The target is a sulfurtransferase from Pseudomonadota, or possibly one domain of it: MSDFPYAPAGWSVSDAEAIAAKEGINLTDDHWELIRALQEYYSKAEFPKLREITDALEERFHAKGGMKYLHMAIPAGPIAQGCRLAGLKVPAGSIDPSFGTAA

The starting design is a 93-residue minibinder: DTKEEKQDELYESLEEIDKQYKKYAEDFSDEKYEQFDGILQFLLIKGFQLLNGKISEEEYFSYFERAEEKLEDEKVRKLFRDWKKDIKRIINQ

The binder's first helix lies against target M67, K68, H71 and M72. Its second runs from target K49, L50 and R51 past the loop at P75 to G77, reaching I95 and P97. All structures and effects here are computed, by comparing predicted interfaces, and none is measured. Each candidate is judged against the reference, the best design so far, and mutations are always in the binder.

What happens with E4->M + E12->Y? The calculation strongly disfavors it. E4 only grazes target M72, but E12 forms a salt bridge with target K68, which tyrosine cannot replace. That loss may matter, though the candidate has no reliable pose to inspect.

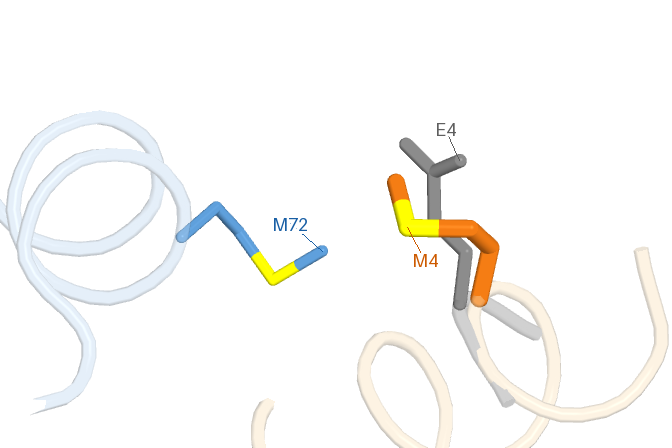
E4->M is overlaid on the reference pose near target M72, with the old side chain gray, the new one orange and target residues blue. Dashes in these pictures mark polar contacts in a single prediction; the discussion ignores those that don't recur across predictions.

How does Y33->Q + E34->A + Q41->T + K46->W fare? It is heavily disfavored, and cannot be placed with confidence. The original residues pack on target K49, L50, R51 and P97, and three donate or accept hydrogen bonds. With so much altered, no single mutation can be blamed.

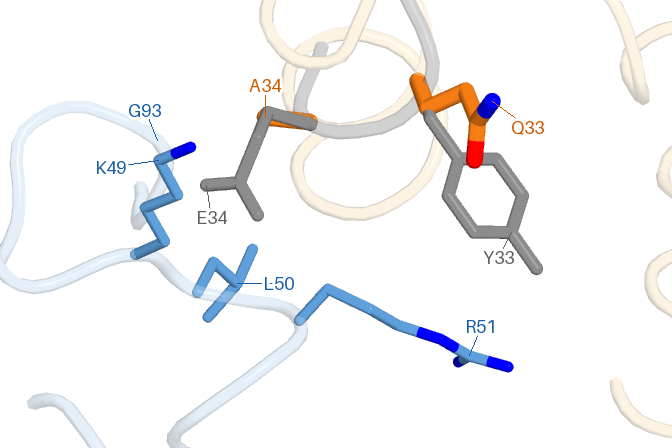
E34->A and Y33->Q are overlaid on the reference pose near target K49, L50 and R51.

What about K70->M, in the third helix? The calculation is essentially indifferent. Neither lysine nor methionine keeps a steady contact with the target, and the reference stays.

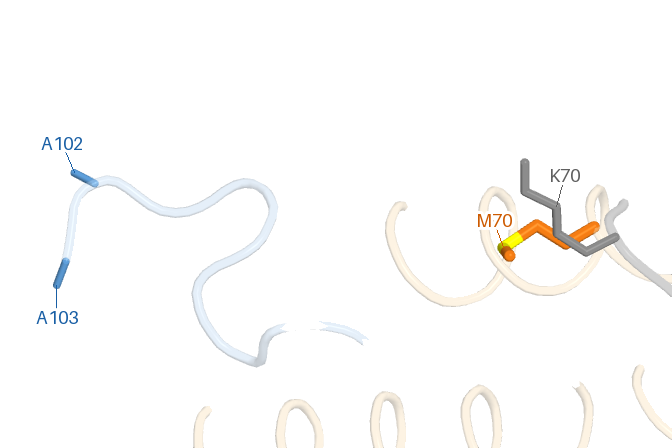
K70->M is shown with target A102 and A103.

And Q41->A alone? This is strongly disfavored. Q41 packs on target L50 and hydrogen-bonds to target T54, while alanine leaves no dependable pose. A methyl group probably offers too little reach and polarity in this setting.

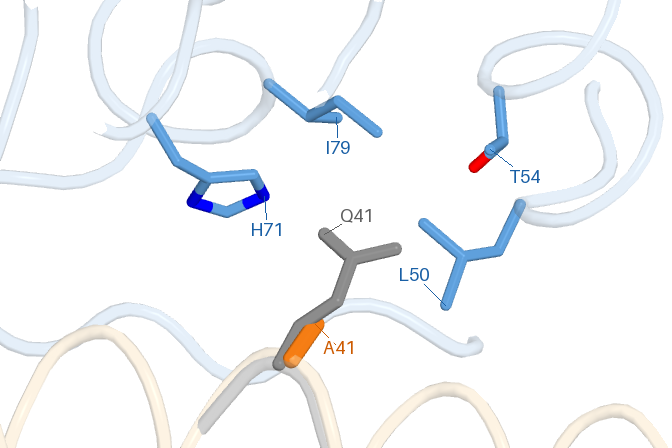
Q41->A is overlaid on the reference pose among target L50, T54, H71 and I79.

Where does D8->S + F48->T lead? To a candidate the calculation sharply disfavors. Serine gives up the charge that pairs D8 with target K68, and threonine lacks the ring that F48 lays on target H71 and P75. Either loss could explain why no convincing complex emerges.

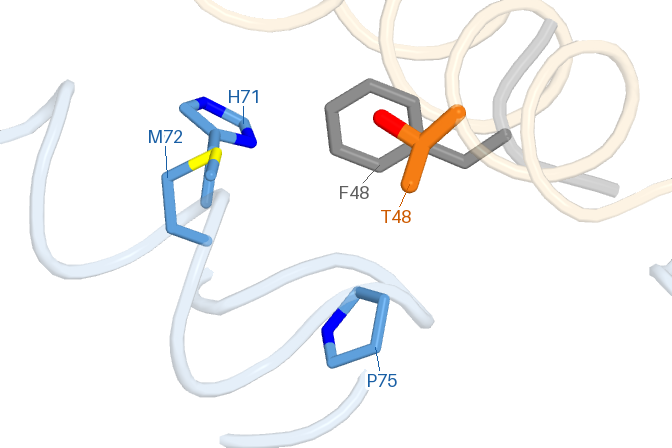
F48->T is shown with target H71, M72 and P75.

What does K22->Q + I45->T do? The calculation favors it, and it becomes the reference. Glutamine removes a positive charge close to target R51, plausibly easing repulsion. I45 packed on target A76, G77 and P97, whereas the smaller threonine just brushes target H71 and P75 to G77.

The pose also shifts. Binder Q49 gains a hydrogen bond to the backbone of target P75, while the D30 salt bridge to target K49 disappears, as do hydrogen bonds from E34 to target R51 and from Q41 to target T54. The two mutations' contributions cannot be separated.

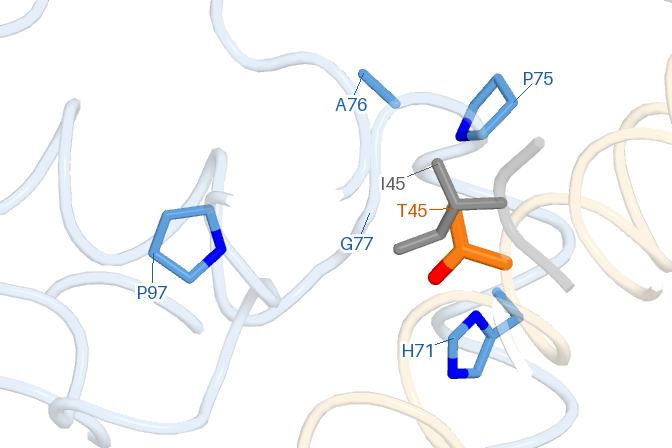
I45->T is shown with target H71, P75, A76, G77 and P97.

How about T45->H + F48->T + Q49->W + Y63->L? It is disfavored by a wide margin, with no trustworthy pose. Gone are the F48 ring, now on target H71 and M72, and the Q49 amide bonded to target P75. Larger side chains may also crowd that loop. Y63 had only skimmed target F99.

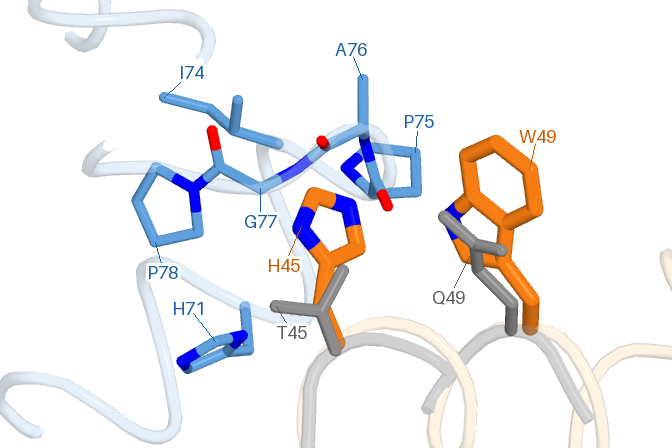
T45->H and Q49->W are overlaid on the reference pose beside target H71 and I74 to P78.

What comes of Y33->D + E34->L + D37->Y + K70->T? The calculation strongly disfavors the set. Y37 packs on target L50 and R51 but cannot keep aspartate's salt bridge to R51. L34 trades a backbone hydrogen bond with target L50 for packing on target P91 to G93, and positions 33 and 70 lose touch. The new packing seems not to repay the lost polar contacts.

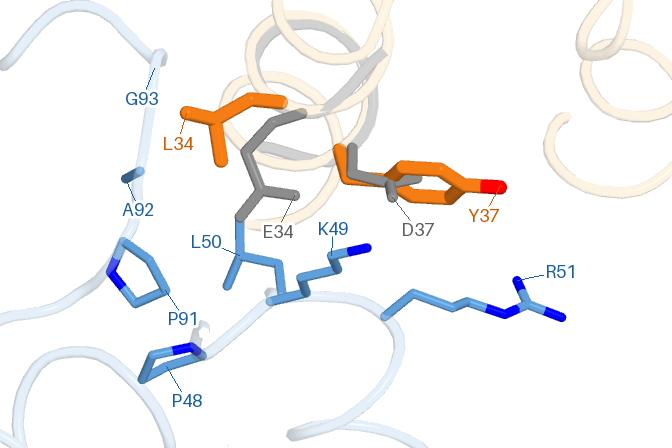
E34->L and D37->Y are shown with target P48 to R51 and P91 to G93.

Does K54->M, in a binder loop, make a difference? It is favored, and is carried forward. Lysine had no lasting contact, whereas methionine packs on target P75. A flexible, nonpolar side chain suits a proline ring, and that contact is the likely benefit.

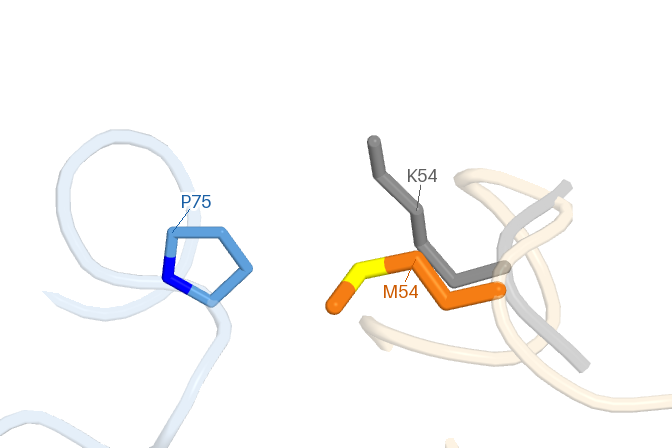
K54->M is shown beside target P75.

What of D37->G + M54->F + Y63->I + R66->M? This candidate is heavily disfavored. F54 still packs on target P75, and I63 and M66 on target F99. However, glycine forfeits the salt bridge to target R51, methionine loses R66's hydrogen bond to the F99 backbone, and binder A67 and K70 leave F99. These losses plausibly outweigh a new backbone hydrogen bond from Y33 to target R51.

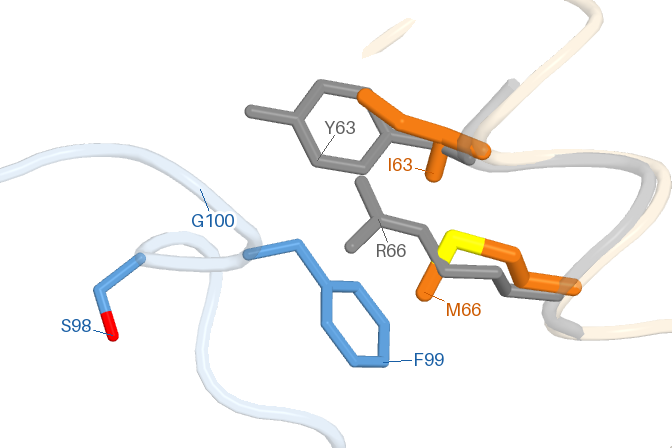
R66->M and Y63->I are shown with target S98, F99 and G100.

How is F61->L received? The calculation disfavors it. Neither residue steadily touches the target, and binder D37 even gains packing on target R51, so the contacts offer no explanation. The ring may help support the binder's own fold.

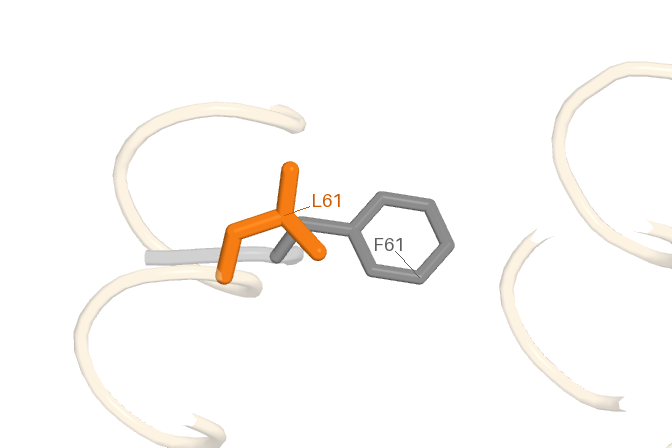
F61->L is shown, with no target residue near enough to draw.

And F42->M? It is neither favored nor disfavored, so F42 stays. Both side chains pack on target F99, suggesting that nonpolar bulk can serve here without a ring. Elsewhere, D37 gains packing on target R51 and A67 loses it on target F99.

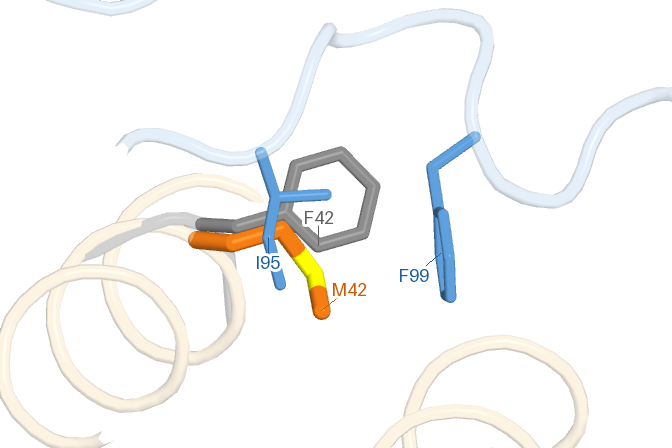
F42->M is shown with target I95 and F99.

What follows from Q7->Y + D8->Y + D30->Q + G38->S? It is strongly disfavored, and its placement is uncertain. Q7, D30 and G38 make only glancing contacts, so the most evident casualty is the D8 salt bridge to target K68, though nothing isolates it.

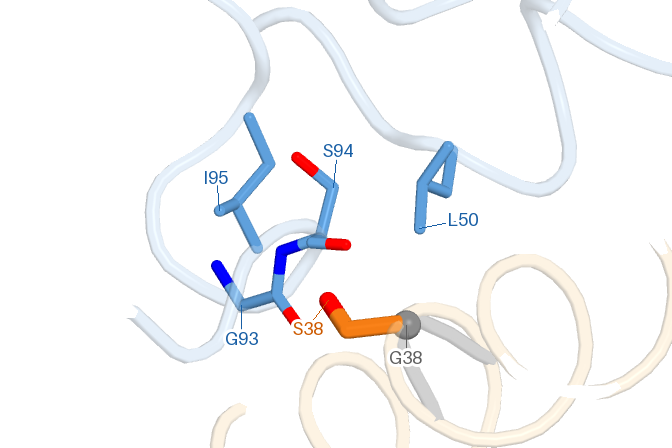
G38->S is overlaid on the reference pose near target L50 and G93 to I95.

How does Q7->V + E34->Q + F36->L + G38->E compare? It is disfavored by the calculation. V7 packs on target M72 and E38 on target L50, A92 and I95, while position 36 remains out of contact. But Q34 loses glutamate's hold on target K49 and L50, and D37 comes off L50. Perhaps E38 displaces its neighbors.

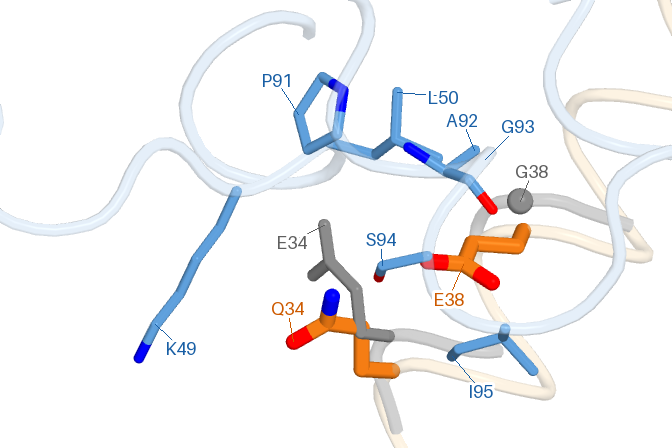
G38->E and E34->Q are shown with target K49, L50 and P91 to I95.

What about Q7->H + Q49->F? The calculation sharply disfavors the pair and finds no reliable pose. Q7 hardly reaches target M72, but Q49 hydrogen-bonds to the backbone of target P75, which a phenyl ring cannot do. That makes position 49 the likelier cause.

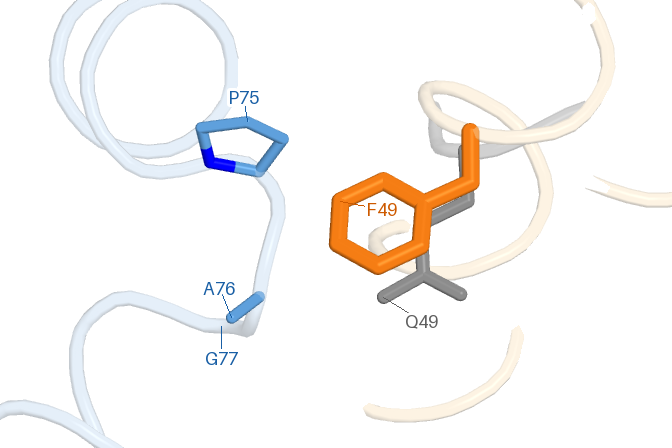
Q49->F is overlaid on the reference pose beside target P75, A76 and G77.

Where does Q7->W + Y11->F + Q41->D + A67->L land? It is favored, and all four mutations enter the reference. W7 packs on target K68, H71 and M72 and hydrogen-bonds to the K68 backbone, as tryptophan's broad ring and NH group allow. F11 keeps tyrosine's packing on target M67 and K68, and L67 reaches target I95 as well as F99.

D41 gives up glutamine's hydrogen bond to target H71 and packing on target I79, so glutamine is dispensable in this context. E34 moves from target K49 and L50 to A92, and F48 adds target P75. Broader nonpolar packing may explain the gain, but the credit belongs to the group.

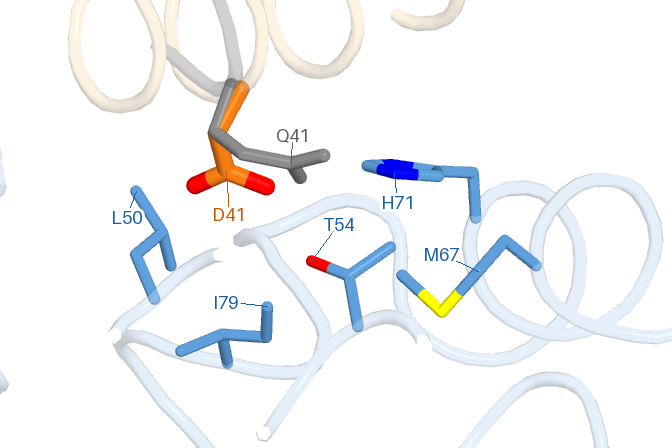
Q41->D is shown among target L50, T54, M67, H71 and I79.

What happens with I39->Y + T45->H + R66->Y + L67->M? It is heavily disfavored. Y39 and Y66 keep the packing on target I95 and F99, respectively. H45 bonds to the backbone of target P75 and spreads over target A76, G77 and P97, and K46 bonds to the P97 backbone. Yet M67 of the binder retains only a faint touch on target I95, and M54 leaves target P75. The added contacts apparently fail to compensate.

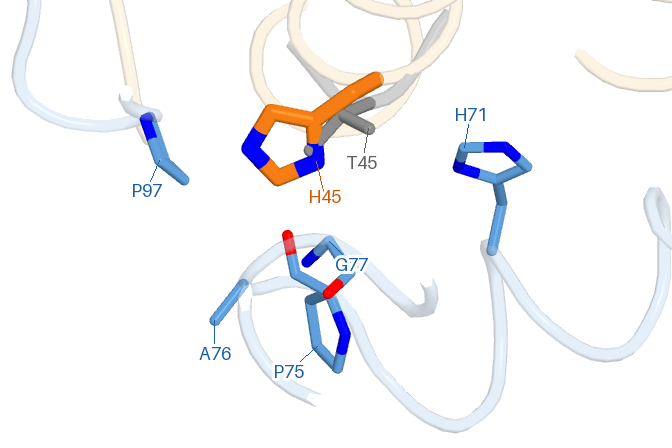
T45->H is shown with target H71, P75, A76, G77 and P97.

And N52->G? The calculation strongly disfavors it, although neither residue holds a target contact. F48 gains packing on target K68, but W7 loses its hydrogen bond to K68 and its packing on target H71, and F11 slips off K68. Glycine may loosen the second helix, with effects that reach the first.

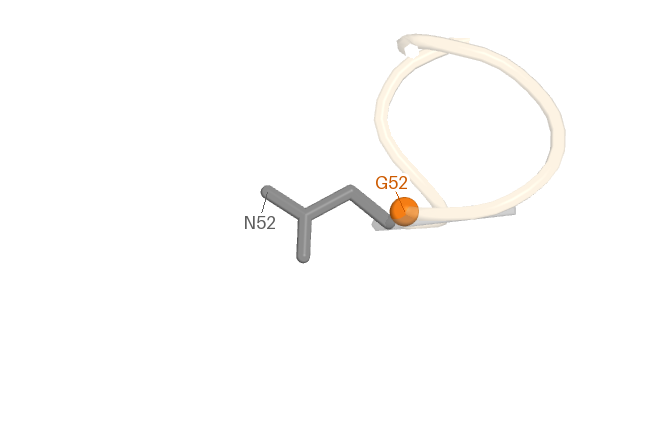
N52->G is shown, with no target residue close enough to draw.

The best design overall carries Q7->W + Y11->F + K22->Q + Q41->D + I45->T + K54->M + A67->L. It is strongly favored over the start, with a confidently predicted interface: DTKEEKWDELFESLEEIDKQYQKYAEDFSDEKYEQFDGILDFLLTKGFQLLNGMISEEEYFSYFERLEEKLEDEKVRKLFRDWKKDIKRIINQ

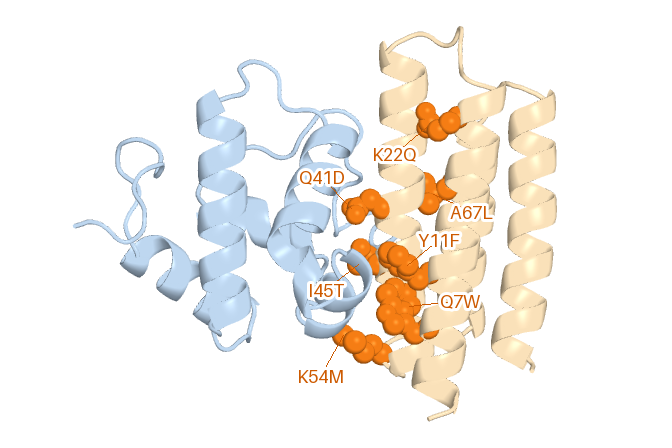
The final complex has the target in pale blue and the binder in pale orange, with mutated side chains as orange spheres.

So what does this target want? The predictions favor aromatic side chains at binder positions 7, 11 and 48, covering target M67, K68, H71 and M72, with L44 alongside. At the target's P75 loop, they favor methionine at 54, a hydrogen-bonding glutamine at 49 and a small threonine at 45. Target I95 and F99 take nonpolar packing from I39, F42 and L67, with Y63, R66 and K70 also against F99. Acidic residues meet the positive charges: binder D8 pairs with target K68, and D18 and D37 with target R51, near which a neutral residue at 22 is carried forward.

The predictions argue against removing the acids at 8 and 37, shrinking F48, or putting rings at 45 and 49, though all of that evidence comes from combined mutations. Single mutations warn against alanine at 41 in the starting pose, leucine at 61 and glycine at 52, the last two showing that residues without target contact can still matter to the modelled interface.